# Editing a nanobody against an S4 domain protein

A loop leucine, with an aspartate beside it, formed a hydrophobic spot in an otherwise largely polar site on the target, an RNA-binding S4 domain-containing protein from Alphaproteobacteria. The binder was a 126-residue nanobody (VHH).

Target sequence: MTGEAQRIDKWLFFARIVKSRSLAQKLAVSGAVRVNREKIASASRLVRPGDVLTLAMPREIRVLRILDAGERRGPAPEARQLYEDLGTPSAAPDGGEGA

Starting binder: QVQLVESGGGLVQAGGSLRLSCAASGLTFGIIQVAWFRRAPGKEREFVAAISWRTGSTYYADSVKGRFTISRDHAKNTVSLQMNSLRPEDTAVYYCAAWVLVRPGGGGPPRLKKYWGQGTRVTVSA

Backbone model:
Amino acid sequence: MTGEAQRIDKWLFFARIVKSRSLAQKLAVSGAVRVNREKIASASRLVRPGDVLTLAMPREIRVLRILDAGERRGPAPEARQLYEDLGTPSAAPDGGEGA
Amino acid sequence: QVQLVESGGGLVQAGGSLRLSCAASGLTFGIIQVAWFRRAPGKEREFVAAISWRTGSTYYADSVKGRFTISRDHAKNTVSLQMNSLRPEDTAVYYCAAWVLVRPGGGGPPRLKKYWGQGTRVTVSA
């Protein structure tokens, strides 16, 4: 049974945003992640359904709404139910990406 | 309060079809996503299918692709799961889950909450 709060490093891994837990930890501590517009620096930061993540990925910015905590790293279709993809911010490359 | 009611379960022979329905009531804001899960006796609950309310995008477990179809009806706030070519291994209690924006007490901004139905039993005989 999934709980309401989950560590961001586990969530990123279960949602298949990154390929490994250690990459999730590196992403979370690198300053590449915002939770509800707040830049975070801890892989253990708890996230909850409804939180909006902004992820500065190597090729693009992704904005996701968390829908649920994961229980495992399941197949891609299962992992996709953990979030709603809100798309790329309108301030993409020509808008001076600052985060 | 938001409630989800599943219907459409029953006993069917292998190769047959059933159509499950999940009706949502008590909504203050809108549905974000609906998914079906199932639990067979002695097994963990597993993902079956989901549909994004806004975009209509669908997602299916590999075990049901090509046999099951999820759809939504905006007017009735319902989601259906058409299950064709049923097999004995599809036997389970099927649950719908919905992620819904709701108004918290005290008038704050909408909050995302997950709701479960009580489940509907599907039995597929050999």

All structures and binding outcomes here were computed, not measured. Numbering runs sequentially along each chain and follows no antibody scheme.

In the starting model, that leucine, target L67, lay against binder Q33, W99 and L112. Binder R54 and K114 formed salt bridges with target E84 and D68, respectively, while binder F37, F47 and Y59 met the target helix spanning P77 to Q81. Each mutant was built on and compared with the baseline, meaning the best design up to that point.

## K114N

The predicted call for K114N, in CDR3, was sharply reduced binding. The lysine had rested against target D68 and paired with its negative charge, which the shorter, neutral asparagine could not do. The mutant could not be placed reliably on the target, and the edit was dropped.

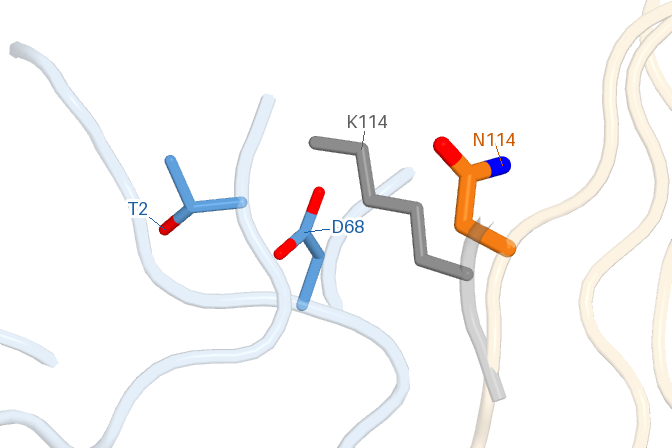
Binder edit K114N near target T2 and D68, with the old side chain in gray, the new one in orange and target residues in blue. Only one of the repeated predictions is pictured each time, with dashes for its possible hydrogen bonds; a bond that most other predictions lack is treated as absent in the text.

## K114H

K114H was expected to lower affinity, though less severely than asparagine had. Histidine is shorter than lysine and mostly uncharged, so it was probably a poor partner for target D68. No dependable pose emerged to check this, and the baseline stood.

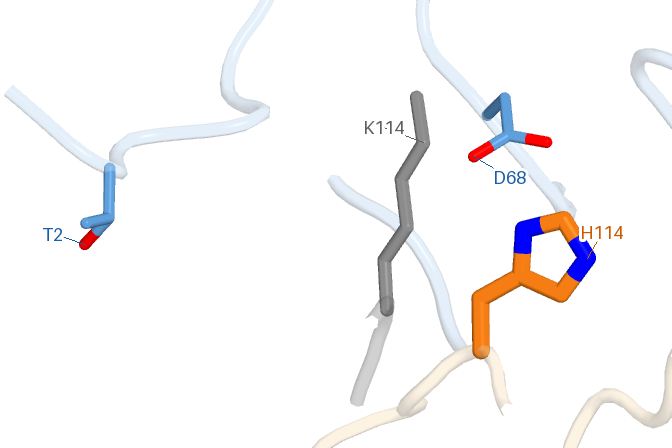
Binder edit K114H with target T2 and D68.

## I32N

Once I32N was introduced in CDR1, the modelled interaction weakened greatly. The isoleucine had packed against target E84. Losing that nonpolar surface may have been the cause, but the mutant's position was too uncertain to show new contacts. Isoleucine stayed.

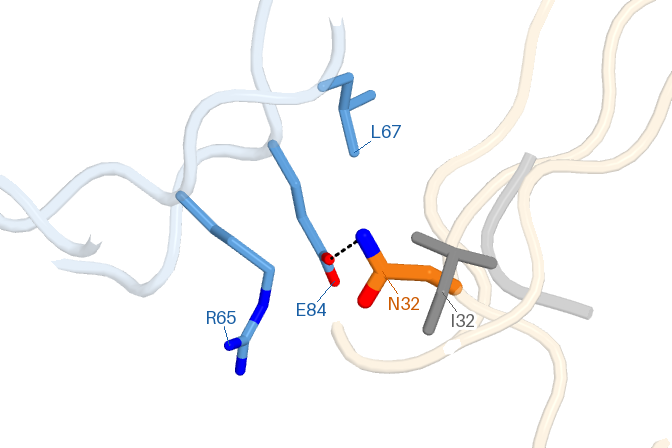
Binder edit I32N beside target R65, L67 and E84.

## Y59M and K114L

Given Y59M in CDR2 together with K114L, the model expected greatly diminished binding. The pair removed both the tyrosine's hydrogen bond to target R80 and the salt bridge to target D68, and left no trustworthy pose. Their separate costs were unknown, and neither was kept.

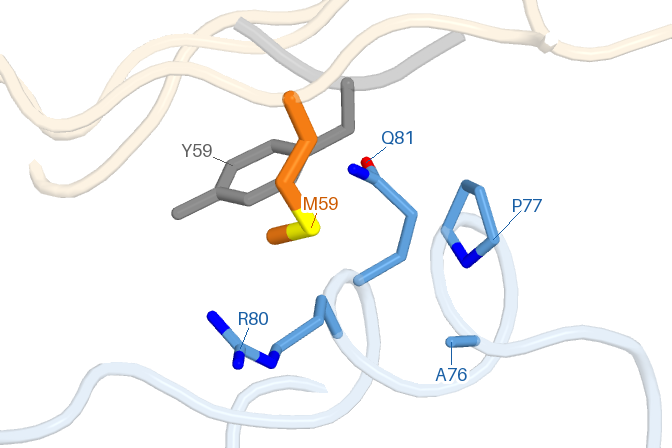
Binder edit Y59M with target A76, P77, R80 and Q81.

## Y59W and W99K

For Y59W combined with W99K in CDR3, the computed result was a gain in binding over the baseline. Binder W59 gave up the hydrogen bond to target R80 but spread its larger ring over P77, R80 and Q81. At binder position 99, tryptophan had touched target L67 and hydrogen-bonded to its backbone. Lysine lay against L67 and D68 and bonded to the backbone and side chain of target Q81.

Binder I32, Q33 and L101 also gained packing against target L67, Q81 and R65, respectively. Neither edit could be credited alone, and both entered the baseline.

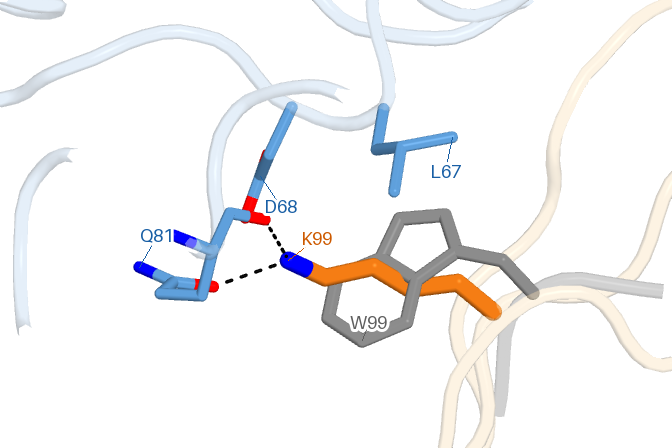
Binder edit W99K among target L67, D68 and Q81.

## S57T and T58I

With S57T and T58I in CDR2, the predicted complex seemed far more loosely bound. Neither original residue had touched the target consistently, and the mutant had no reliable pose, so contacts did not explain the loss. Both edits were discarded.

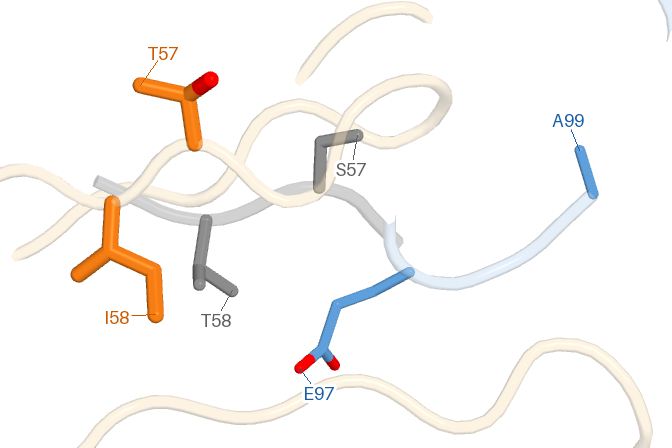
Binder edits S57T and T58I with target E97 and A99.

## K99H

For K99H, the prediction was enhanced binding. Histidine stayed against target L67 and exchanged the lysine's hydrogen bonds to target Q81 for one to D68. The binder shifted: its Q33 gained a hydrogen bond to target Q81, while the packing recently added by its I32, Q33 and L101 disappeared. A compact polar ring may have suited the neighbouring leucine and aspartate. H99 was carried forward.

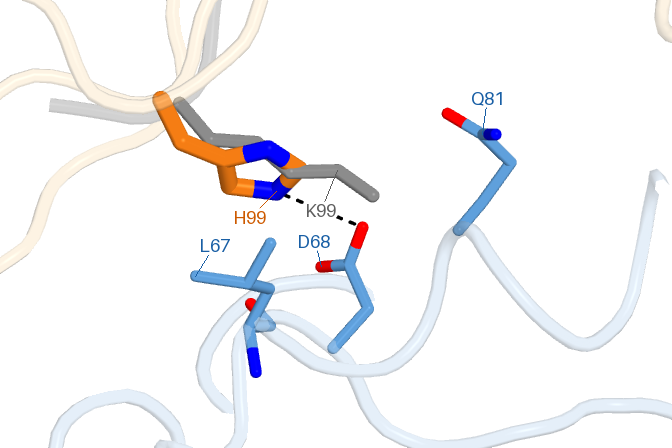
Binder edit K99H with target L67, D68 and Q81.

## W59L

W59L was expected to lower affinity substantially. Tryptophan had covered target P77 and R80, whereas leucine reached R80 and Q81 and left the proline. Binder I32 also lost contact with target E84, and hydrogen bonds from binder Q33 to target Q81 and binder H99 to target D68 vanished. A broad ring on this helix plausibly steadied the wider interface, and W59 remained.

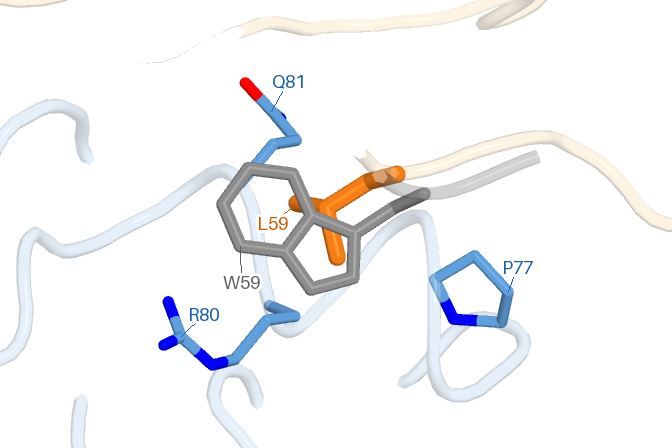
Binder edit W59L beside target P77, R80 and Q81.

## Q33T

Once Q33T was introduced in CDR1, the predicted interaction persisted at about the same strength. Glutamine had contacted target L67 and hydrogen-bonded to the backbone and side chain of Q81, but threonine only grazed L67. New packing between binder A50 and target Q81 may have compensated. The baseline was unchanged.

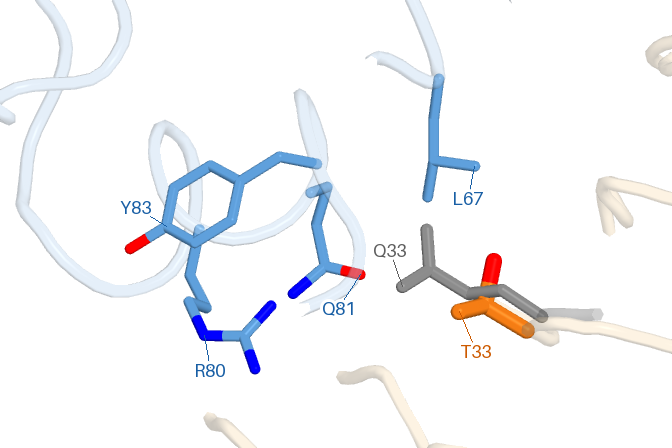
Binder edit Q33T with target L67, R80, Q81 and Y83.

## Q33Y

Given Q33Y, the model expected much poorer binding. Tyrosine lay against target L67 and E84 without the glutamine's hydrogen bonds, and the binder moved, perhaps to accommodate the ring. Binder S52 gained a hydrogen bond to target E84, but E84 lost its salt bridge with binder R54 and its contact with binder I32. Binder F47 also left target E78. The edit was rejected.

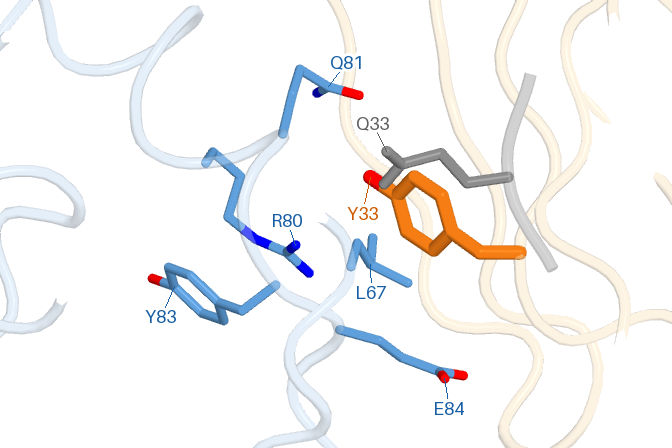
Binder edit Q33Y among target L67, R80, Q81, Y83 and E84.

## Q33L

Computed binding for Q33L came out level with the baseline. Leucine replaced the glutamine's hydrogen bonds with packing on target Q81 and kept contact with L67, which binder I32 now touched too. Binder H99 lost its bond to target D68. Nonpolar contact apparently offset the polar losses, but the edit was not adopted.

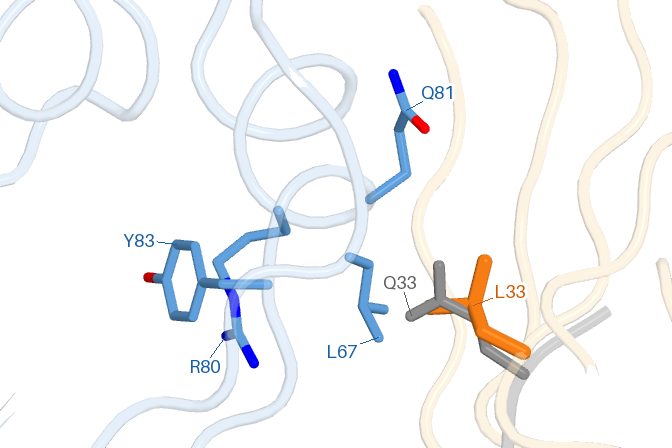
Binder edit Q33L near target L67, R80, Q81 and Y83.

## K114Y

With K114Y, the modelled complex seemed much less tightly bound. The salt bridge to target D68 was again removed, and again no credible pose resulted. Aromatic bulk evidently could not stand in for a positive charge, so lysine stayed.

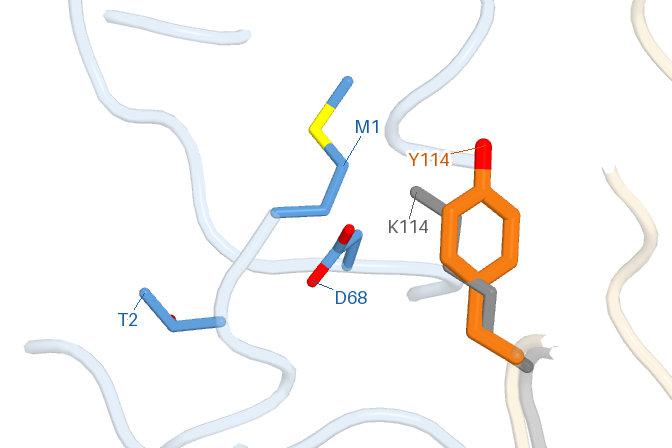
Binder edit K114Y with target M1, T2 and D68.

## W53Y

The predicted call for W53Y, in CDR2, was essentially no effect on binding. Neither ring made lasting contact with the target. Elsewhere, binder Q33 traded a hydrogen bond to target Q81 for packing, and binder K114 added packing against target D68. The baseline kept W53.

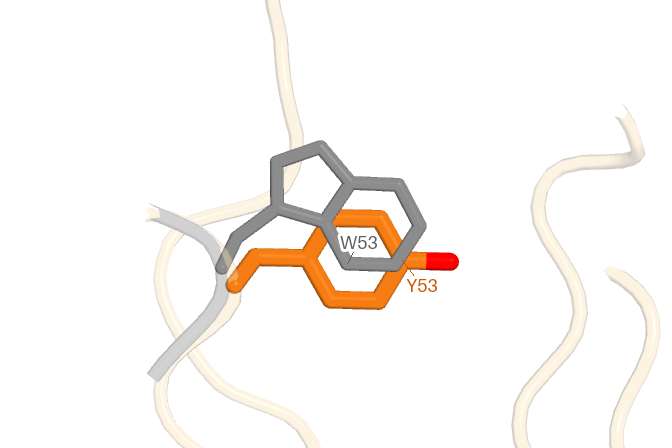
Binder edit W53Y, with no target residue close enough to be drawn.

## I32S

I32S was expected to cut affinity steeply. Serine hydrogen-bonded to target E84 where isoleucine had packed against it, and binder L112 gained contact with target R65. An acid is already well satisfied by water, so the new bond may have repaid little of the lost hydrophobic contact. The edit was dropped.

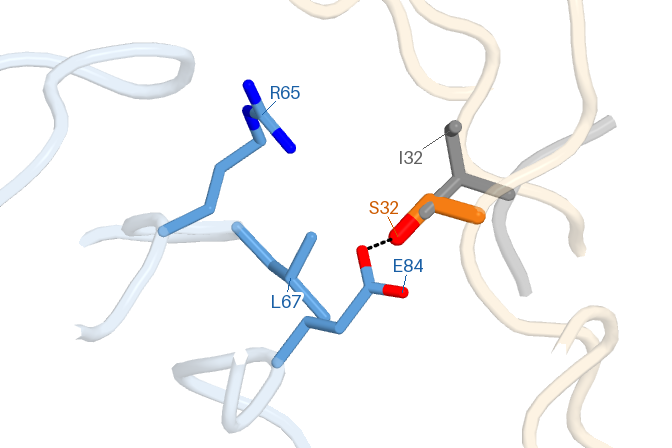
Binder edit I32S with target R65, L67 and E84.

## I32G

Once I32G was introduced, the computed interaction weakened severely. Lacking a side chain, glycine only brushed target L67 and E84. The binder repositioned, and its Q33 bonded to the backbone of target R80 and Y83, which apparently did not make up for the missing bulk. I32 was retained.

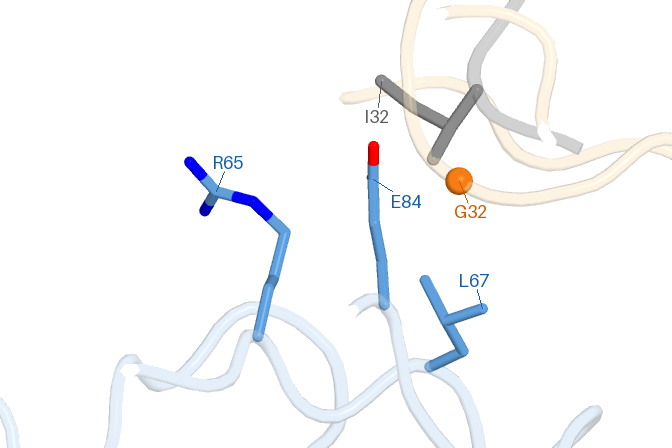
Binder edit I32G near target R65, L67 and E84.

## I32L and W59Y

Given I32L and W59Y together, the model expected diminished binding. Leucine contacted target L67 instead of E84, while tyrosine covered target P77 and R80 as tryptophan had. Hydrogen bonds from binder Q33 to target Q81 and binder H99 to target D68 were lost. The decline could not be assigned to either edit, and neither was kept.

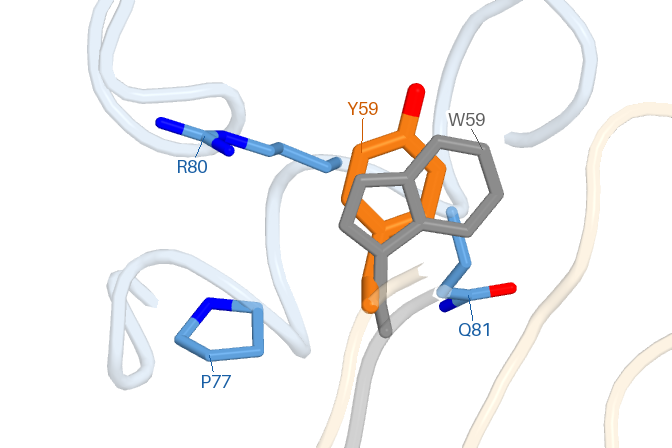
Binder edit W59Y beside target P77, R80 and Q81.

## L112V

For L112V, in CDR3, the predicted result was a large gain in binding over the baseline. Valine kept the leucine's contacts with target P49, G50 and L67 and added a backbone-to-backbone hydrogen bond with P49. Binder I32, Q33 and L101 regained their packing on target L67, Q81 and R65. The shorter side chain probably let the loop settle closer, and V112 joined the baseline.

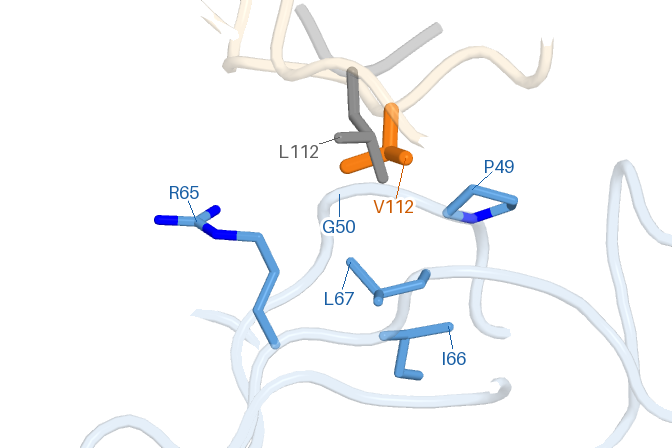
Binder edit L112V among target P49, G50, R65, I66 and L67.

## R111Y

With R111Y in CDR3, the modelled complex seemed about as tightly bound as before. Arginine had only skimmed target P49 and G50, and tyrosine leaned on target T2 instead. Binder R103 came near the like-charged target R65, possibly cancelling any benefit. The edit was not carried forward.

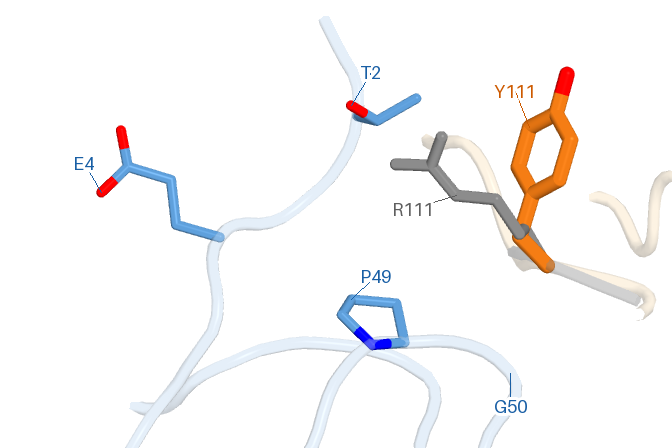
Binder edit R111Y with target T2, E4, P49 and G50.

## Y59W, W99H and L112V together

The best design differed from the start by Y59W, W99H (by way of lysine) and L112V. It was predicted to bind far better, with a confidently modelled interface.

Final binder: QVQLVESGGGLVQAGGSLRLSCAASGLTFGIIQVAWFRRAPGKEREFVAAISWRTGSTWYADSVKGRFTISRDHAKNTVSLQMNSLRPEDTAVYYCAAHVLVRPGGGGPPRVKKYWGQGTRVTVSA

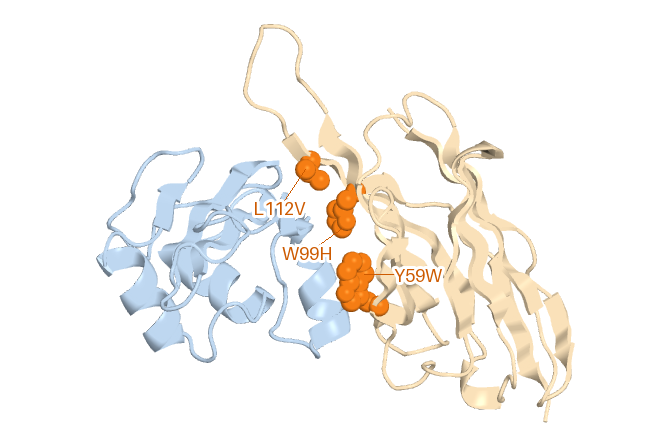
The whole final complex, with the target in pale blue, the binder in pale orange and side chains that differ from the start as orange spheres.

## What the predictions favored

The predictions favored a binder that surrounded target L67 and paired with the acids nearby. In CDR3, that meant a compact valine at 112 against target P49 and G50, histidine at 99 across L67 and D68, and lysine at 114 for the D68 salt bridge. In CDR1, position 32 did best with hydrophobic isoleucine, while 33 accepted glutamine, threonine or leucine. The target helix was best covered by an aromatic residue at binder position 59, alongside framework F47. Binder F47, R54 (paired with target E84) and L101 (against target R65) were part of the interface but were never varied.

The binder edits to avoid, by these predictions, were neutral residues at 114, small or polar ones at 32, a bulky ring at 33, leucine at 59, and S57T with T58I. Tyrosine at the peripheral positions 53 and 111 made little difference.